The target is a helix-turn-helix type 11 domain-containing protein from Gammaproteobacteria.

Target sequence: MGNHAWVERDDLMIFFLCKFGVENSPLSKQEIADKIGVSLGSVSYRIGNFNAINGVGSATNFAKLSLKVHEQYSNFSIQKLKAIAFT

Starting antibody Fv, numbered sequentially along each chain: VH: EVQLVESGGGLVQPGGSLRLSCVASGFTFSSYYMNWVRQAPGKGLEWLSYINDDGSTTYYADSVKGRFTISRDNAKNSMYLQMNSLRAEDTAVYYCVRSNPGLRFLISPGNFNSWGQGTLVTVSS VL: DIVMTQSPLSLPVTPGEPASISCRSSQSVEINGVSMLDWYLQKPGQSPQLLIYLDDYRFSGVPDRFSGSGSGTDFTLKISRVEAEDVGVYYCMQRLSGATFGQGTRLEIK

Computed backbone of the complex, before any changes:
Amino acid sequence: MGNHAWVERDDLMIFFLCKFGVENSPLSKQEIADKIGVSLGSVSYRIGNFNAINGVGSATNFAKLSLKVHEQYSNFSIQKLKAIAFT
Amino acid sequence: EVQLVESGGGLVQPGGSLRLSCVASGFTFSSYYMNWVRQAPGKGLEWLSYINDDGSTTYYADSVKGRFTISRDNAKNSMYLQMNSLRAEDTAVYYCVRSNPGLRFLISPGNFNSWGQGTLVTVSS
Amino acid sequence: DIVMTQSPLSLPVTPGEPASISCRSSQSVEINGVSMLDWYLQKPGQSPQLLIYLDDYRFSGVPDRFSGSGSGTDFTLKISRVEAEDVGVYYCMQRLSGATFGQGTRLEIK
């Protein structure tokens, strides 16, 4: 948890990147970082939360909010999640 | 509207077998974990098993491990519970339960956000 | 094996008054500071329904008079003003390692 106070919309964008990839995202990683108001490094670190939840790679830490987003939105289609996360 | 409809319950003798079915509608079945939870008459809830979204991972409570087998057919929006070597203590209402994916690296289902109406299994000589 | 113990087992309440239900786990149900603990309500003649997940998040459509709190092994469900529709059996459930329900708390009017 950095100095930024993460909110659900922030984690929705990160969750979208993790689930559907940058190539399907309306915004680049840098554009997402700018929209949230954090560094690109913070975006990469926050992606690590969802990697940890999914047991992918070496990431082990995750925030409660990231788990909430994972649980609430895992069943959303790409179109529905895109609309919620990026508007 | 999310619907989960159990069927296949009934009266069976100890040592017998029974197969429960759950048909899902109103949501993308293949995106969810599915669970069986039972409730003996006048008693509390007992989780029995889950199966993950693509059916590749299953887990069982110790009370049913080796006797019960959970499976799913995503093309038919259906989940099943094969119950073998039934005992009197298996008498219960059996609920089909939808959960979100949980922590995928642990035996951790998501929250149980939708429940069927249940089907009664009675094991009696 | 994680054992979930609820108290009280029976809770009579006057409508409009608060209610509090305790749940204790035999070992921590926490990972990365997150309590893998839910609350469910089974109204008379109905299937259980989700109320609270991850200790303190209200499920969609659950009135804000329901709140969860706790940490580690001690958890509480509070109802700020009990209504007649709140009658039923309340279960806590851990889901860190498999899933385990408490034995239930029967909330009754009067």
């Amino acid at each position: 948890m950095g100095n930024h106070a993460w909110v659900e919309r922030d984690d929705l964008m990160i969750f979208f990147l993790c689930k559907f990839g940058v190539e399907n995202s309306p915004l680049s990683k840098q554009e997402i970082a700018d929209k949230i108001g954090v560094s690109l490094g913070s975006v990469s670190y926050r992606i690590g939360n969802f990697n940890a939840i999914n047991g992918v790679g070496s990431a082990t830490n995750f925030a409660k909010l990231s788990l909430k987003v994972h649980e609430q939105y895992s069943n959303f289609s790409i179109q529905k999640l895109k609309a919620i996360a990026f508007t | 509207e999310v619907q989960l409809v159990e069927s296949g319950g009934g009266l069976v003798q100890p040592g017998g077998s029974l197969r429960l079915s759950c048909v899902a509608s109103g949501f993308t079945f293949s995106s969810y974990y599915m669970n069986w939870v039972r409730q003996a008459p006048g008693k509390g809830l007992e989780w029995l098993s889950y199966i993950n979204d693509d059916g590749s991972t299953t887990y069982y409570a110790d009370s049913v491990k080796g006797r019960f087998t959970i499976s799913r057919d995503n093309a038919k929006n259906s989940m099943y519970l094969q119950m073998n070597s039934l005992r009197a203590e298996d008498t219960a209402v059996y609920y089909c339960v939808r959960s979100n994916p949980g922590l995928r690296f642990l035996i951790s289902p998501g929250n149980f956000n939708s429940w069927g109406q249940g089907t009664l299994v009675t094991v009696s000589s | 094996d994680i054992v979930m113990t609820q108290s009280p087992l029976s809770l009579p309440v006057t409508p409009g008054e608060p209610a509090s239900i305790s749940c204790r786990s035999s070992q921590s149900v926490e990972i990365n500071g997150v309590s893998m603990l839910d609350w469910y309500l089974q109204k008379p003649g109905q299937s259980p329904q989700l109320l609270i997940y991850l200790d303190d998040y209200r499920f969609s459509g659950v009135p804000d008079r329901f709140s969860g709190s706790g940490s580690g092994t001690d958890f509480t469900l509070k109802i700020s003003r009990v209504e007649a529709e709140d009658v039923g059996v309340y279960y806590c459930m851990q889901r860190l390692s498999g899933a385990t329900f408490g034995q239930g708390t029967r909330l009754e009017i009067k």

All structures and binding changes here are computed predictions, and none has been confirmed by measurement.

## Design 1: light-chain I31→V

Light-chain I31, in CDR-L1, rests against the target's F62. Benchmarked against the starting design, the I31→V variant is predicted to bind about equally well. Valine still reaches F62, so the extra methyl group seems dispensable. We keep isoleucine.

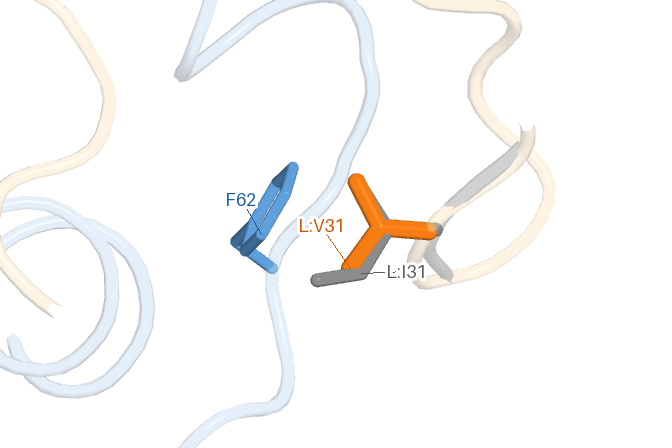
Light-chain I31→V beside target F62, with the old side chain gray, the new one orange and target residues blue. These views use one predicted model apiece and draw its polar contacts as dashes; the text follows the consensus of the predictions, so the two can differ.

## Design 2: light-chain R95→E

Light-chain R95, in CDR-L3, forms a salt bridge with target E71. The calculation suggests poorer binding for R95→E. Two carboxylates now sit close together, probably turning attraction into repulsion, so arginine stays.

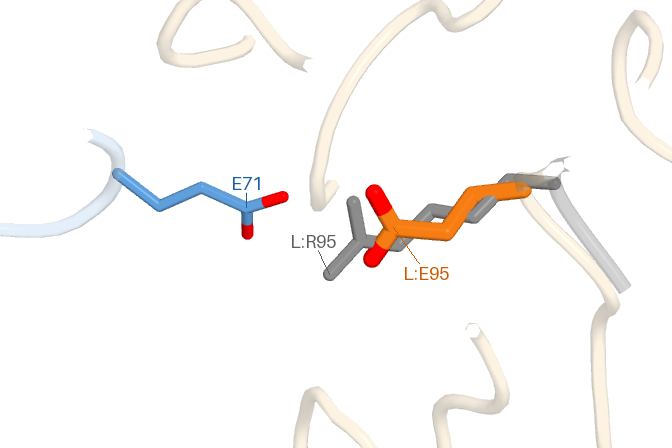
Light-chain R95→E with target E71.

## Design 3: heavy-chain L103→I and light-chain R95→Q

Heavy-chain L103, in CDR-H3, lies against the target's I53, F62 and L67. Here it becomes isoleucine, while light-chain R95, the partner of target E71, becomes glutamine. The pair is expected to bind less well than the working design. Isoleucine loses I53, and glutamine only grazes E71. Either loss could be responsible, and neither substitution is kept.

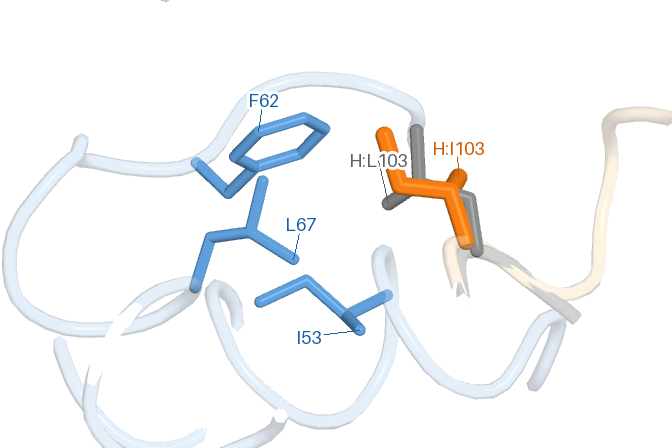
Heavy-chain L103→I with target I53, F62 and L67.

## Design 4: light-chain Y57→I

Light-chain Y57, in CDR-L2, packs against two helical lysines of the target, K64 and K68. The model estimates that Y57→I leaves binding essentially unchanged. Isoleucine touches both lysines too, which suggests the aromatic ring offers nothing special. Tyrosine remains in the working design.

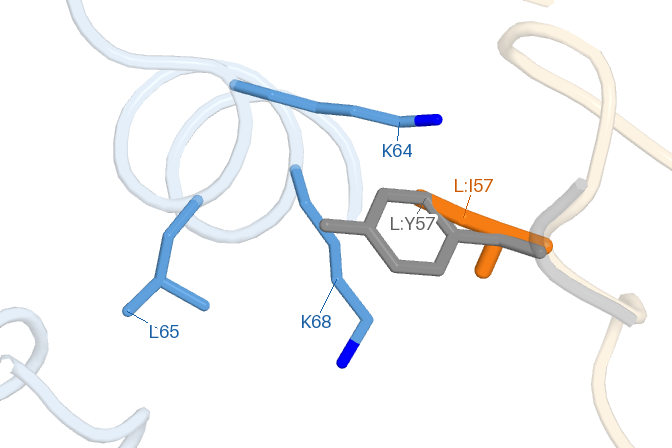
Light-chain Y57→I with target K64, L65 and K68.

## Design 5: heavy-chain G102→K

The backbone of heavy-chain G102, in CDR-H3, hydrogen-bonds to target H70. Applied to the working design, G102→K is predicted to be roughly neutral for binding. Lysine hardly contacts H70 and the hydrogen bond disappears, so that bond probably contributes little. Glycine stays.

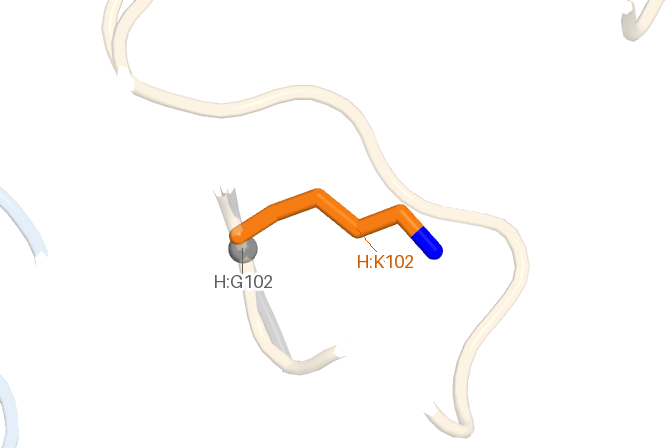
Heavy-chain G102→K, with no target residue near enough to be drawn.

## Design 6: light-chain Y53→V and D56→L

Light-chain Y53, a framework residue, leans on target K68, and light-chain D56, in CDR-L2, forms a salt bridge with target K64. The variant carrying Y53→V and D56→L is predicted to be a far weaker binder than the working design. Valine leaves K68 and only brushes E71, leucine scarcely meets K64, and several heavy-chain contacts go too. Losing a partner for each lysine is the likely cause, though we cannot divide the cost. Both substitutions are dropped.

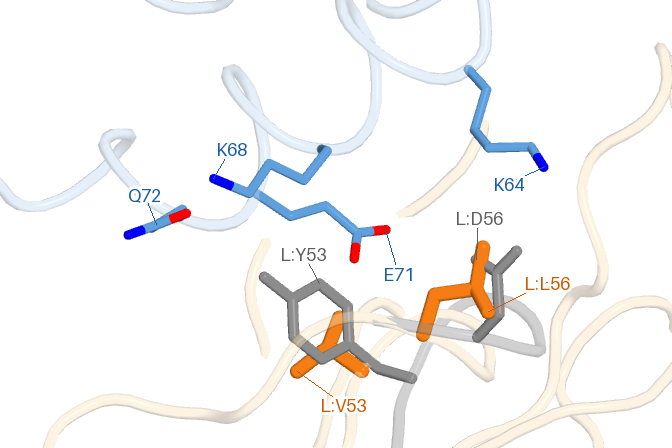
Light-chain Y53→V and D56→L with target K64, K68, E71 and Q72.

## Design 7: heavy-chain Y32→W and light-chain Y57→E

Heavy-chain Y32, in CDR-H1, packs against and hydrogen-bonds to N75 in a target loop, while light-chain Y57 lies along target K64 and K68. Compared with the working design, Y32→W with Y57→E ranks higher for predicted binding. Tryptophan keeps the packing but loses the hydrogen bond. Glutamate keeps both lysine contacts and adds a salt bridge to each. Since uncharged isoleucine made no predicted difference there, charge pairing is an appealing explanation, but the tryptophan may also contribute. This becomes the working design.

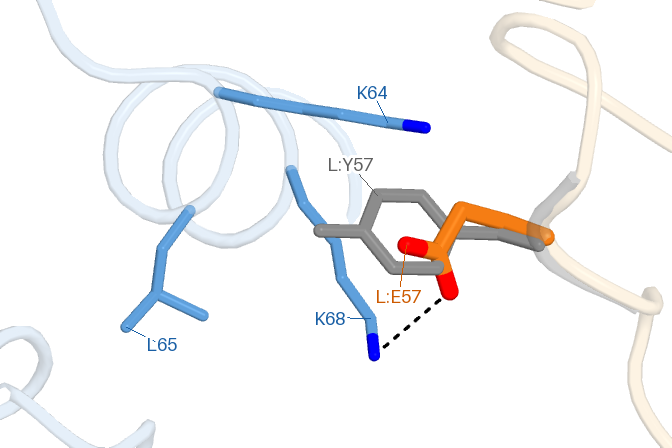
Light-chain Y57→E with target K64, L65 and K68.

## Design 8: heavy-chain N111→R and light-chain V34→I

Heavy-chain N111, in CDR-H3, hydrogen-bonds to target E71, and light-chain V34, in CDR-L1, touches target F62 and K64. Modelling N111→R together with V34→I suggests better binding. Arginine gives E71 a second salt bridge, alongside that from light-chain R95, and the longer isoleucine now also reaches target L67. Better charge pairing and fuller hydrophobic packing could both help, and both substitutions carry forward.

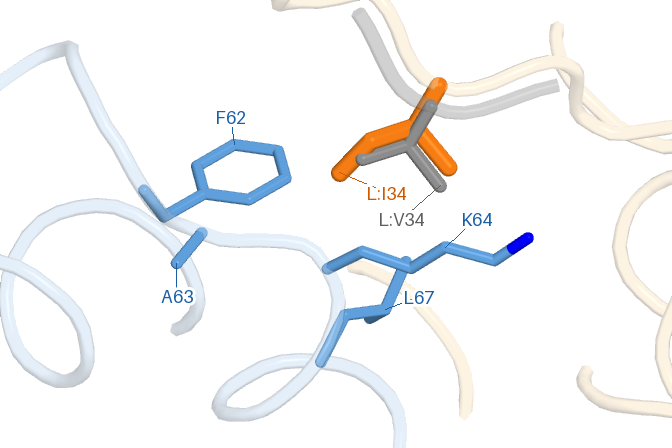
Light-chain V34→I with target F62, A63, K64 and L67.

## Design 9: heavy-chain L103→V and light-chain I31→P

Heavy-chain L103 spans target I53, F62 and L67, and light-chain I31 also touches F62. Together, L103→V and I31→P are expected to make the binder inferior to the working design. Valine misses I53, as isoleucine did, and proline makes no lasting contact. Heavy-chain R104 also loses its hydrogen bond to target N54, and heavy-chain F105 slips off I53 and G55. Packing on the hydrophobic patch probably loosens, through either substitution or both, and we keep neither.

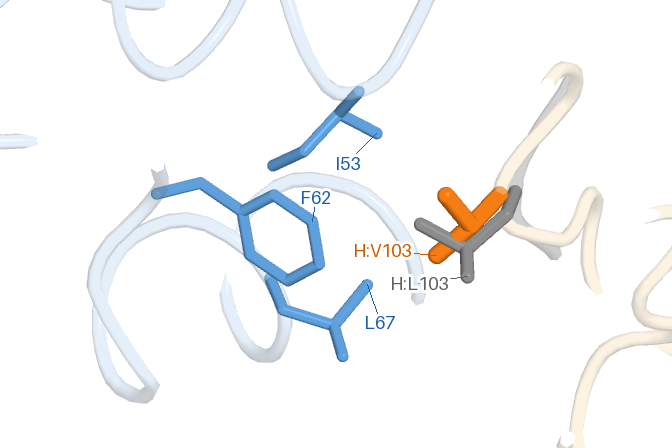
Heavy-chain L103→V with target I53, F62 and L67.

## Design 10: heavy-chain P101→H

Heavy-chain P101, in CDR-H3, sits against S74 in a target loop. The model estimates that P101→H boosts binding. Histidine touches the same serine, so the contacts do not explain the gain. Its larger ring may simply fit the surface better. Histidine joins the working design.

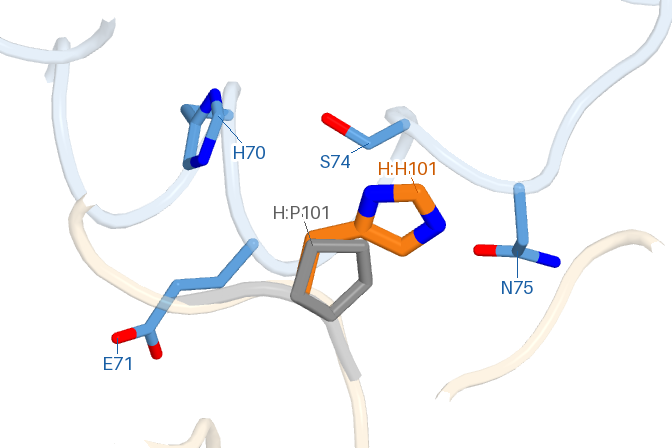
Heavy-chain P101→H with target H70, E71, S74 and N75.

## Design 11: heavy-chain F105→V

Heavy-chain F105, in CDR-H3, covers target A52, I53, G55 and F62. Applied to the working design, F105→V is predicted to disfavor binding. Valine packs only against G55, although its backbone hydrogen-bonds to that of I53. It seems too small to replace the ring across this hydrophobic surface, so phenylalanine stays.

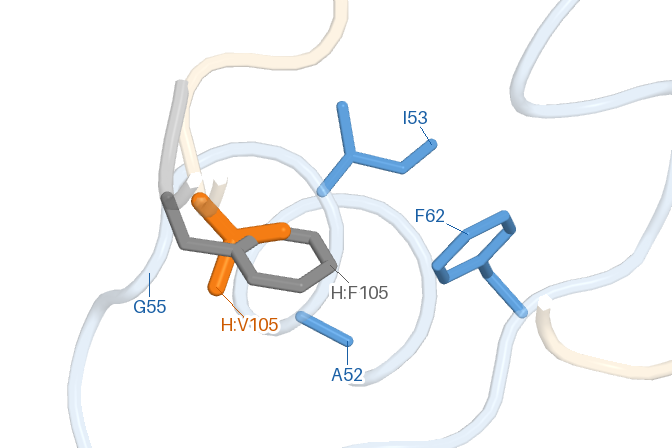
Heavy-chain F105→V with target A52, I53, G55 and F62.

## Design 12: heavy-chain H101→S and F105→V

Here H101→S replaces the histidine resting on target S74, and F105→V again replaces the ring covering A52, I53, G55 and F62. This variant is predicted to be a weaker binder than the working design. Serine hydrogen-bonds to target H70, while valine retains only G55. The new bond apparently cannot make up for the lost packing, and both substitutions are set aside.

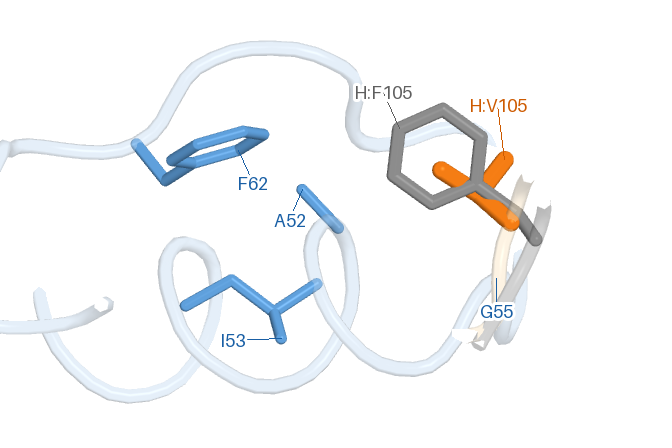
Heavy-chain F105→V, one of two substitutions here, with target A52, I53, G55 and F62.

## Design 13: heavy-chain H101→S

Now H101→S alone alters the contact with target S74. Set against the working design, it ranks lower for predicted binding. Serine again bonds to target H70 but gives up S74, and heavy-chain R104 no longer packs on H70. Histidine's bulk seems worth more than this hydrogen bond, so it stays.

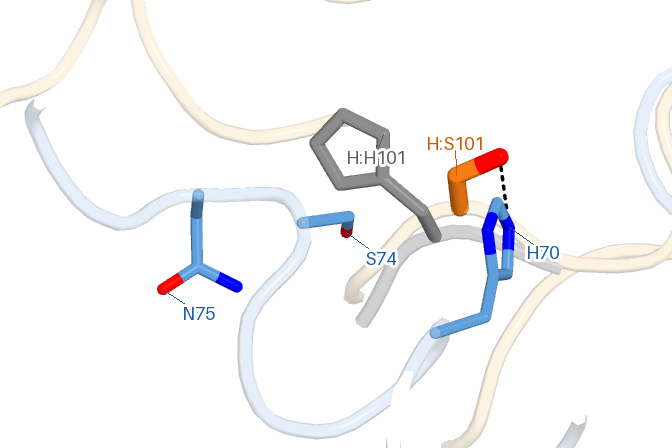
Heavy-chain H101→S with target H70, S74 and N75.

## Design 14: light-chain M36→L and D56→Y

Light-chain M36, in CDR-L1, touches target L67, and light-chain D56 pairs with target K64. The calculation suggests much poorer binding for M36→L with D56→Y. Neither new residue holds a contact with the target, and some CDR-H3 contacts vanish. Both designs that remove D56 suffer large predicted losses, which points to its salt bridge, although each carries a second substitution. The working design is unchanged.

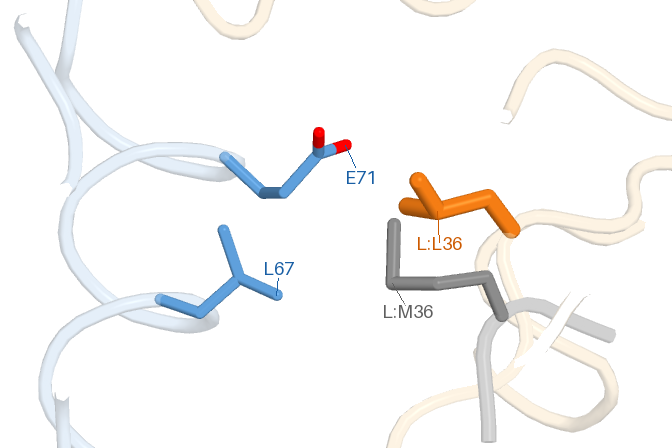
Light-chain M36→L with target L67 and E71.

## Design 15: heavy-chain H101→G

H101→G removes the side chain that lies against target S74. It is expected to bind less well than the working design. Glycine merely skims H70, E71 and S74, while heavy-chain L103 loses target L67 and heavy-chain R104 loses its bond to N54. As with serine, lost bulk is a likely cause, perhaps compounded by a floppier loop. Histidine stays.

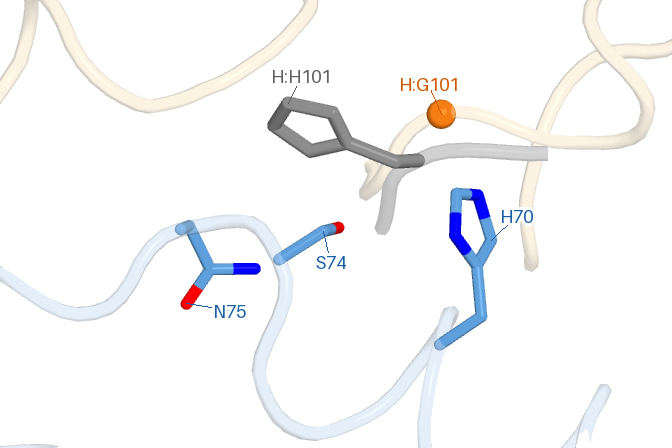
Heavy-chain H101→G with target H70, S74 and N75.

## What this target wants from a binder

The best overall is design 10, predicted to bind far better than the start, with a confidently modelled interface. It carries heavy-chain Y32→W, P101→H and N111→R, and light-chain V34→I and Y57→E.

Final sequences: VH: EVQLVESGGGLVQPGGSLRLSCVASGFTFSSWYMNWVRQAPGKGLEWLSYINDDGSTTYYADSVKGRFTISRDNAKNSMYLQMNSLRAEDTAVYYCVRSNHGLRFLISPGRFNSWGQGTLVTVSS VL: DIVMTQSPLSLPVTPGEPASISCRSSQSVEINGISMLDWYLQKPGQSPQLLIYLDDERFSGVPDRFSGSGSGTDFTLKISRVEAEDVGVYYCMQRLSGATFGQGTRLEIK

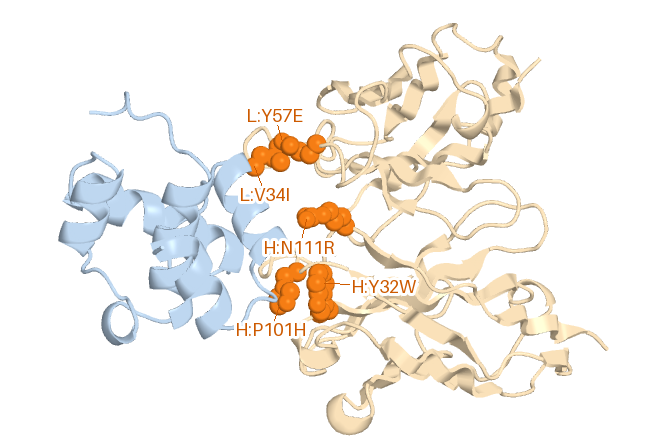
The final complex, with the target pale blue, the binder pale orange and side chains that differ from the start as orange spheres.

The predictions favor matching the charges along the target's helix: acidic light-chain D56 and E57 against K64 and K68, and basic light-chain R95 and heavy-chain R111 against E71. They also favor covering the hydrophobic patch of I53, F62 and L67 with heavy-chain L103 and F105, supported by light-chain I31, I34 and M36. At heavy-chain 101, beside target S74, histidine is preferred to proline, serine or glycine. Several of these preferences rest on paired substitutions, so their individual weights are uncertain.

Light-chain 31 tolerates valine and heavy-chain 102 tolerates lysine. The predictions argue against placing an acid beside E71, removing the partners of the two lysines, or shrinking the CDR-H3 side chains that pack against the target, even in exchange for a hydrogen bond.